# Recognizing a helix and loop surface on ArsD

A surface that mixes hydrocarbon, charge and exposed backbone poses a chemical problem: a binder must cover the greasy parts while finding partners for the polar groups it takes out of water. The site studied here is such a surface, on the arsenical resistance operon trans-acting repressor ArsD from a Bacteroidota bacterium. The binder is a nanobody.

Target sequence: MKLELFEPSLCCDSGVCGPEPDKVLIDLQNTIQLLKKAGVETKRYAINQAPLVFVQNVVVRDFIKANGPGKLPLAVLDNKIIKTGDYPTVDELKALIPELNE

Starting nanobody: QVQLQESGGGLVQAGGSLRLSCAASGSVDSDLAYDWDRQAPGKQRELVATILSLGGTYYADSVKGRFTISRDNAKNTVYLQMNSLKPEDTAVYYCNAWNLLSSADSRTYWGQGTQVTVSS

Here is the predicted structure of the unmutated complex.
């Protein structure tokens, strides 16, 4: 089981850009730690650093072509988009990944 | 607004070559990425090749090594060089342009398509 995060352009290697980057970074790191403990592989891709990955994934490419890059980030679980425009919450992931409830 | 016009399609024998062109006009942004897609009768449209604004390219496995995408930004034109053509390459080829890197424009622009027919 793999969660892939397709993210907008990042300001730095460590994180998310925007008005409250520290809060978003902390929430994301906590989420990634929970996924790692449950054995869920997690990958992050920033569009300005790995643009070809966004093209190679047909689900992501088709989404961007229909909606534009302004609707990032995308959360993709096993090739299915589960959230657009924001990161998934821990509660949302627990509903989709039974291993997180153990 | 961006208009795309494909050209260069036609009938060719297997093993032959064609070069498709996609001329972009209107308010062409240098940040646009360009795809060539194709659709055979009764099949879903599939990505053939992509060229990004900074020059990165992607090819579908079915065409890698045979097809080359390139761009001439001075002419606002994208090319698809198709070599070693097979009957399986028969399709309508569509040029499309879209913005991968800018959040200001969410529109994808499509051409009308050009028919490529590869006979055995």
């Amino acid at each position: 089981m793999k969660l892939e995060l397709f993210e907008p352009s990042l300001c730095c290697d460590s994180g998310v850009c925007g008005p409250e980057p520290d809060k978003v970074l902390i929430d994301l790191q906590n989420t990634i730690q929970l996924l790692k403990k449950a054995g869920v592989e997690t990958k992050r891709y920033a569009i300005n650093q790995a643009p070809l990955v966004f093209v190679q994934n047909v689900v992501v490419r088709d989404f961007i072509k229909a909606n534009g890059p302004g609707k990032l980030p995308l959360a993709v679980l096993d090739n299915k988009i589960i959230k657009t425009g924001d990161y998934p919450t821990v509660d949302e992931l627990k509903a989709l990944i039974p291993e997180l409830n153990e | 607004q961006v208009q795309l016009q494909e050209s260069g399609g036609g009938l060719v024998q297997a093993g032959g070559s064609l070069r498709l062109s996609c001329a972009a006009s209107g308010s062409v942004d240098s940040d646009l990425a360009y795809d060539w897609d194709r659709q055979a009768p009764g099949k879903q449209r599939e990505l053939v090749a992509t060229i990004l604004s900074l020059g990165g390219t992607y090819y579908a496995d079915s065409v890698k090594g045979r097809f080359t995408i390139s761009r001439d930004n001075a002419k606002n034109t994208v090319y698809l060089q198709m070599n070693s053509l097979k009957p399986e390459d028969t399709a309508v080829y569509y040029c499309n342009a879209w913005n991968l890197l800018s959040s200001a424009d969410s529109r994808t622009y499509w051409g009308q398509g050009t028919q490529v027919t590869v006979s055995s």

Residues are numbered sequentially along each chain, without an antibody numbering scheme. All structures, and the effect of every mutation, come from computational prediction rather than measurement.

The target offers a largely nonpolar patch (I47, P51, L52, F54, V55, I64), the basic helix residues R61 and K65, and a loop running through G68, P69 and G70. Each variant is built on the best design so far, the incumbent, and compared with it. Mutations always refer to the nanobody.

## Around the target's K65

The first variant combines D35G in CDR1 with D105E in CDR3 and is much less likely to bind, by the model. In the starting design, the binder's D35 forms a salt bridge with the target's K65, while D105 has no lasting contact. The variant cannot be placed on the target with confidence. Loss of the lysine's counter-charge is the likelier cause, although the mutations are not tested separately.

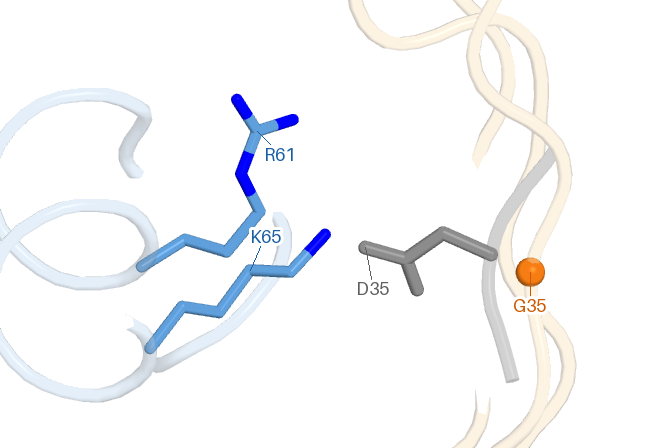
D35G beside the target's R61 and K65, with the old side chain in gray, the new one in orange and target residues in blue. Only one of the repeated predictions is pictured each time, with dashes for its possible hydrogen bonds; the text goes by what most predictions agree on, which may be fewer bonds.

With L52I in CDR2 and S106Y in CDR3, predicted affinity is about the same. The isoleucine keeps the leucine's contacts with the target's P51 and L52 and adds V55. Where serine only grazed the target, tyrosine lies along K65, N67, G68 and P69 and hydrogen bonds to the backbone of I64 and K65. However, the binder's Y58 leaves the target's V55, and its T108 loses a hydrogen bond to the K65 backbone. Gains and losses may cancel, and the starting design stays.

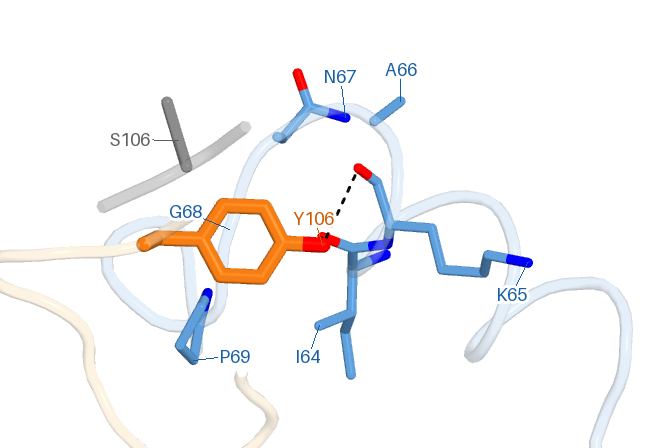
S106Y with the target's I64 through P69.

T108V, in CDR3, also leaves predicted affinity essentially unchanged and is not kept. Valine resembles threonine in shape but lacks the hydroxyl, so nonpolar contact with the target's K65 replaces the hydrogen bond to its backbone. The binder's Y58 again leaves the target's V55. The hydrogen bond appears dispensable, perhaps because lysine's long hydrocarbon stem offers an alternative surface.

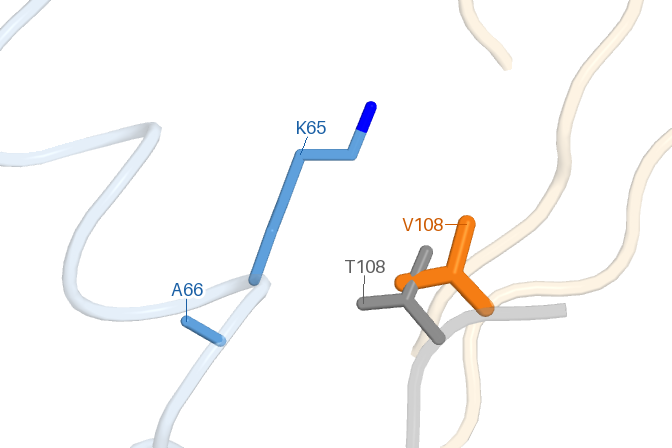
T108V next to the target's K65 and A66.

## The nonpolar patch and the CDR3 loop

L100D gives a poorer predicted binder. The leucine, in CDR3, rests against the target's I47, P51 and I64; with aspartate, the model finds no reliable arrangement of the complex. A carboxylate here would probably have to shed water without gaining a polar partner.

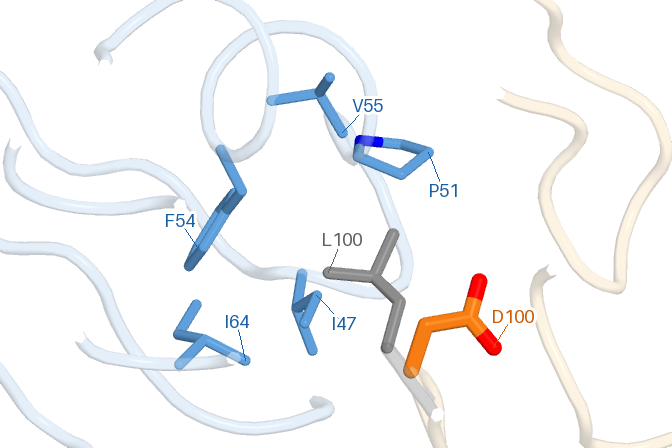
L100D facing the target's I47, P51, F54, V55 and I64.

Predicted affinity is higher when L54R in CDR2 is paired with A104G in CDR3. Neither position touches the target consistently, before or after, so the contacts do not explain the gain. Glycine may permit a different loop conformation, and arginine may suit an exposed position better than leucine, but neither can be credited alone. This variant becomes the incumbent.

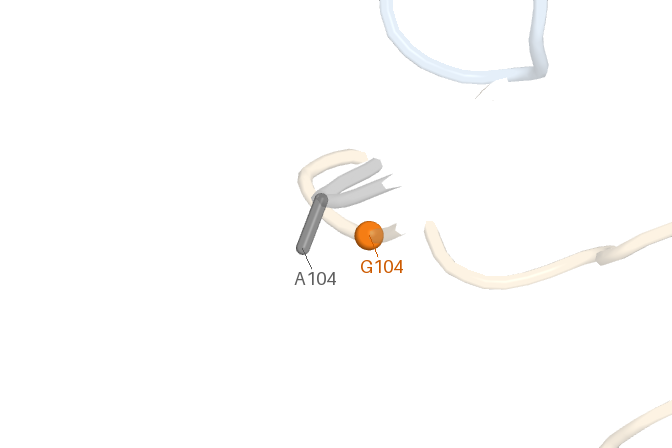
A104G, with no target residue near enough to be drawn.

Adding S106A makes the nanobody much more likely to bind, by the model. Serine only brushed the target's K65, N67 and G68, whereas alanine sits against A66 and N67. Other parts of CDR3 engage as well: N99 meets the target's P69, L101 reaches its P51, and G104 forms a backbone-to-backbone hydrogen bond with its G70. Removing a hydroxyl that had no clear partner seems to let the whole loop seat more closely. The incumbent now carries L54R, A104G and S106A.

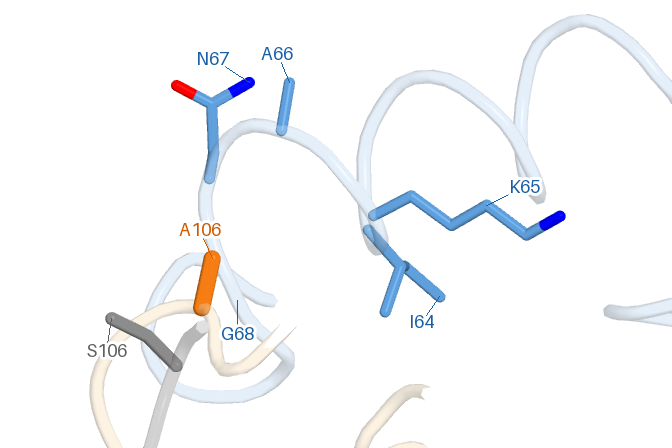
S106A alongside the target's I64 through G68.

L101G together with G104Q yields a far poorer predicted binder. Glycine at 101 gives up the leucine's contacts with the target's I47 and P51, and glutamine at 104 loses the backbone bond to G70. The binder's L100 also parts from the target's I64. Nonpolar cover and backbone pairing disappear together, so their shares in the decline are unknown.

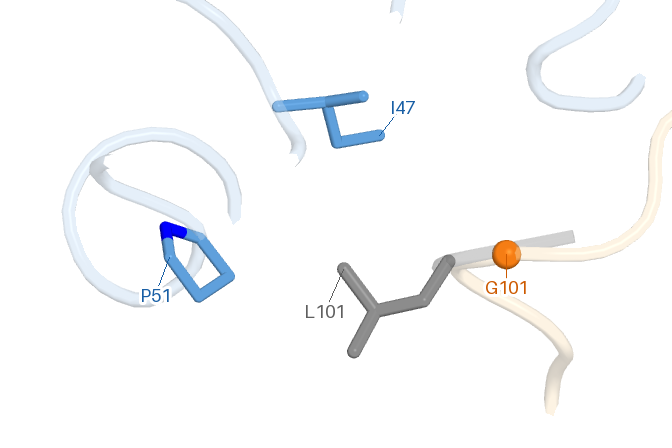
L101G opposite the target's I47 and P51.

## The basic residues and the backbone at G70

The variant with D35E and T57I has much lower predicted affinity. The longer glutamate forms salt bridges with both R61 and K65 of the target, and the binder's D37 also pairs with R61. Position 57, in CDR2, only skims the target's L52 with either side chain. Meanwhile, although the binder's L100 gains the target's P51, the contacts of N99 with P69, L101 with P51 and G104 with G70 all vanish. The added ion pairs may come with a shift that unseats CDR3, though T57I could contribute.

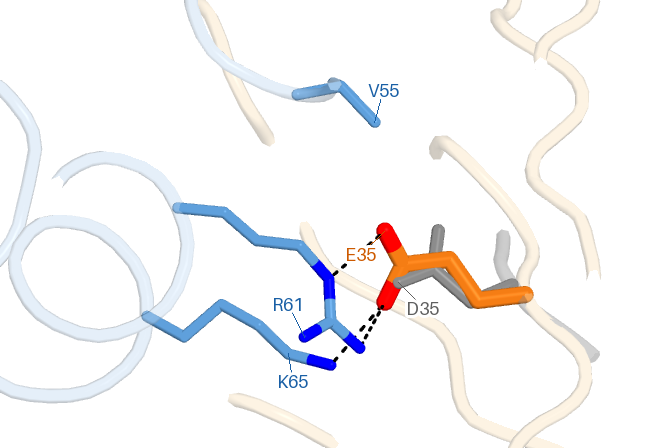
D35E with the target's V55, R61 and K65.

G104D alone is much less likely to bind, by the model. Aspartate makes no stable contact, and the backbone bond to the target's G70 is gone. The binder's N99 and L101 release P69 and P51 respectively, and a new salt bridge from its D35 to the target's R61 does not compensate.

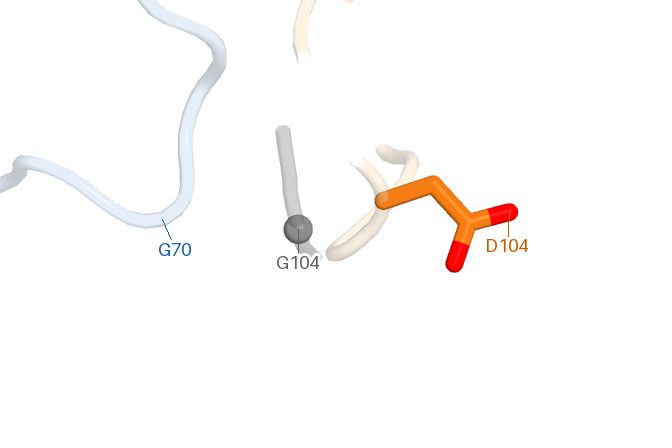
G104D near the target's G70.

Predicted affinity is also far lower with G104N, the neutral counterpart. The same contacts with the target's G70, P69 and P51 are lost, while the binder's L100 moves onto P51. Charge alone therefore cannot account for the aspartate result. More likely, the loop needs glycine's small size or backbone freedom to approach G70, which also fits the glutamine variant.

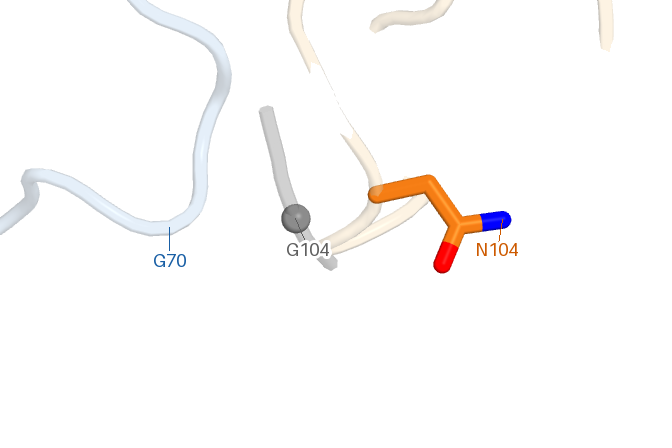
G104N near the target's G70.

## Side-chain shape on the helical face

L100F produces a much poorer predicted binder. The incumbent's leucine touches the target's I47 and I64. Phenylalanine keeps I47 and spreads over P51, F54 and V55, but leaves I64, and the binder's L101 loses P51. The ring seems to take space that its neighbour used. Taken with L100D, this suggests that the position selects for shape as well as nonpolar character.

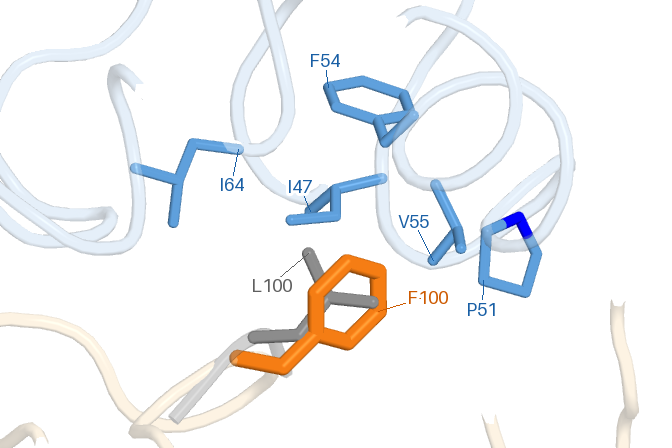
L100F among the target's I47, P51, F54, V55 and I64.

With W98Y, in CDR3, predicted affinity is much lower. Tryptophan spans the target's V55, R61, I64 and K65, while tyrosine retains only K65. The binder's L100 shifts onto V55, and its Y58, N99 and L101 lose V55, P69 and P51 respectively. The broad indole ring probably links the nonpolar patch to the stems of the basic residues in a way that a smaller ring cannot.

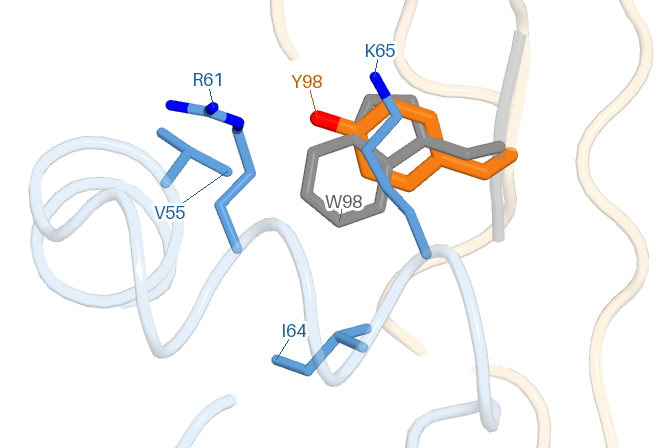
W98Y against the target's V55, R61, I64 and K65.

Combining L100F with A106G gives a variant far less likely to bind, by the model. Phenylalanine repeats its earlier contacts, and the binder's L101 again loses the target's P51. Glycine merely grazes the target's K65 through G68, where alanine rested on A66 and N67. The binder's N99 and G104 also detach from P69 and G70, which did not happen with L100F alone. This suggests that the alanine methyl steadies the loop, but L100F already suffices for a large predicted decline.

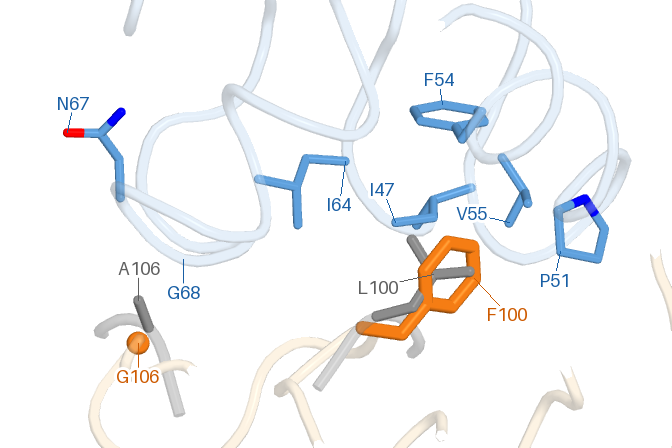
L100F and A106G with the target's I47, P51, F54, V55, I64, N67 and G68.

## The rim, from P69 to L52

N99L is a comparable predicted binder, and the incumbent stands. Asparagine and leucine both lie against the target's P69. The proline ring appears to accept a neighbour of this size whether it is polar or not.

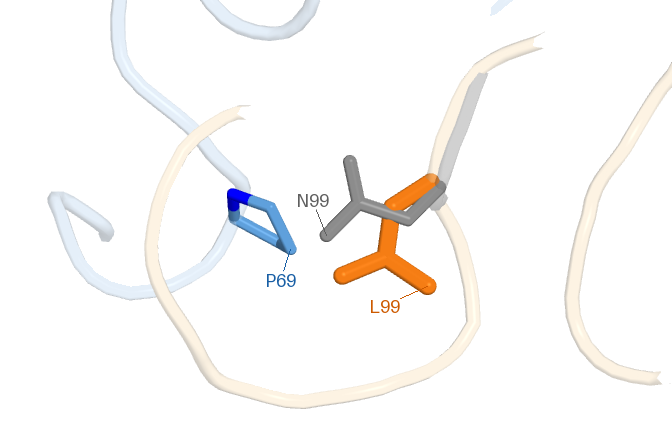
N99L beside the target's P69.

Predicted affinity is far lower for T50S in CDR2 with S102D in CDR3. Without threonine's methyl, position 50 keeps only a glancing contact with the target's V55. Position 102 stays at the fringe of the target's P69, now carrying a charge, and the binder's L101 loses P51. Either the missing methyl or the new carboxylate could be responsible.

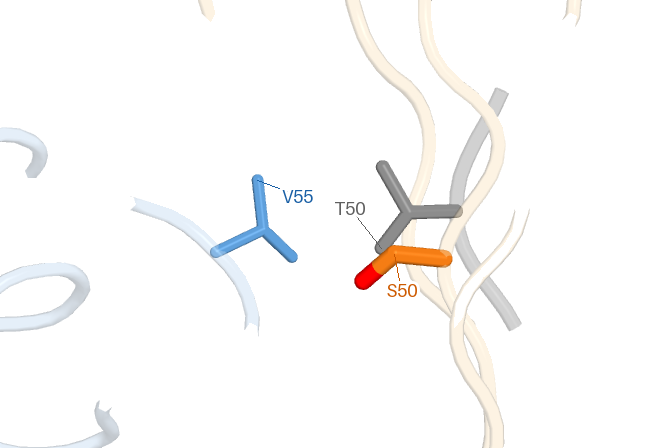
T50S next to the target's V55.

G56E, in CDR2, is more likely to bind, by the model. Glycine hardly reached the target's L52, whereas glutamate lies against it, presumably through its methylene groups. The binder's R54 now hydrogen bonds to the backbone of the target's N48. No salt bridge to the target appears, so the benefit probably comes from added surface and a better-placed arginine. G56E joins the incumbent.

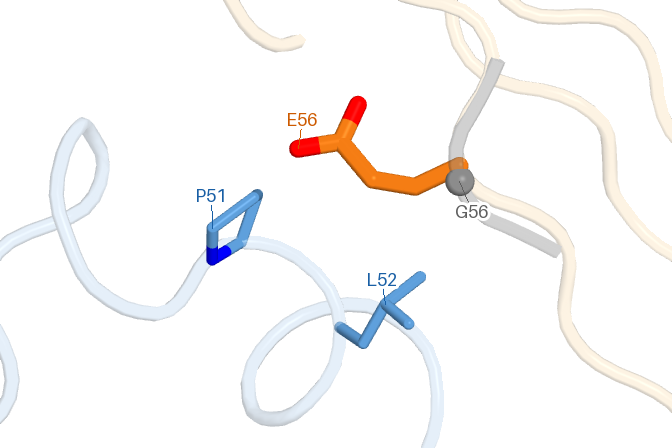
G56E by the target's P51 and L52.

S103A, in CDR3, lowers predicted affinity and is dropped. Serine lightly touches the target's P69 and G70, while alanine has no persistent contact. The binder's L101 also loses the target's P51, and its A106 loses N67. The hydroxyl may help shape the loop, so the substitution favored at 106 does not transfer to 103.

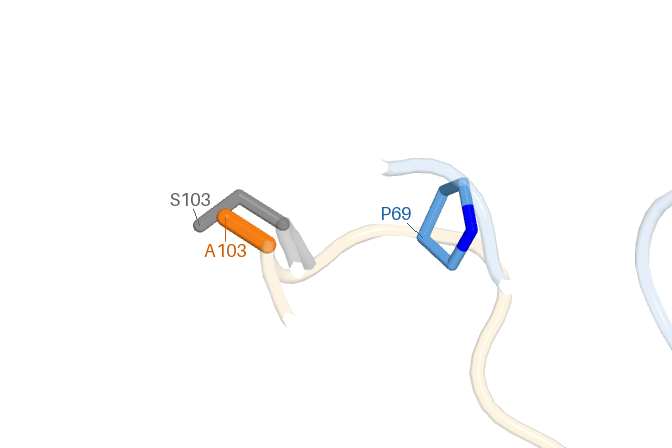
S103A near the target's P69.

## The assembled interface

The best design overall carries L54R, G56E, A104G and S106A. It is a far better predicted binder than the starting nanobody, and its interface is modelled with confidence.

Final nanobody: QVQLQESGGGLVQAGGSLRLSCAASGSVDSDLAYDWDRQAPGKQRELVATILSRGETYYADSVKGRFTISRDNAKNTVYLQMNSLKPEDTAVYYCNAWNLLSSGDARTYWGQGTQVTVSS

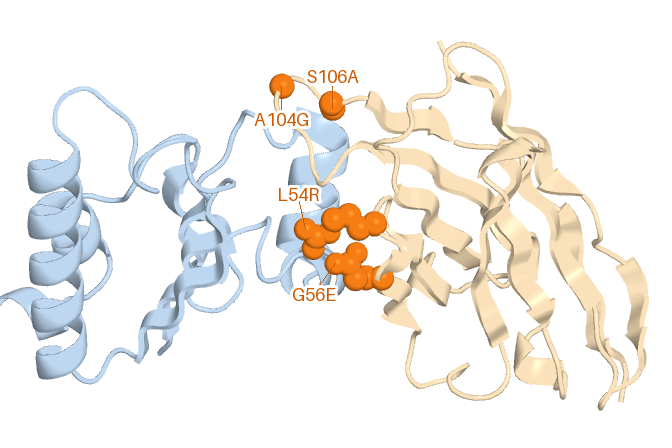
The whole final complex, with the target in pale blue, the binder in pale orange and the side chains that differ from the start as orange spheres.

The predictions favor closely fitted nonpolar cover of the helical face. The binder's W98 spans the target's V55, R61, I64 and K65, while L100 and L101 share I47 and cover I64 and P51 respectively. Its T50, L52 and Y58 complete the cover around the target's P51, L52, V55 and Q56. The target's K65 is met by a short acid, D35, with hydrogen bonds from N96 and T108.

At the target's loop, the model prefers small residues: glycine at binder position 104 for backbone pairing with G70, alanine at 106 against N67, and serine at 103. At the other edge, it favors E56 against the target's L52, with R54 reaching the N48 backbone. Binder positions 99 and 108 tolerate nonpolar replacements of similar size.

The predictions disfavor a carboxylate or phenyl ring at 100, tyrosine at 98, and aspartate or asparagine at 104. Changing D35 or shrinking T50 or L101 also looks risky, though that evidence comes only from paired mutations. Extra salt bridges or wider contacts bring no predicted benefit when they cost CDR3 its fit against the target's P51, P69 and G70.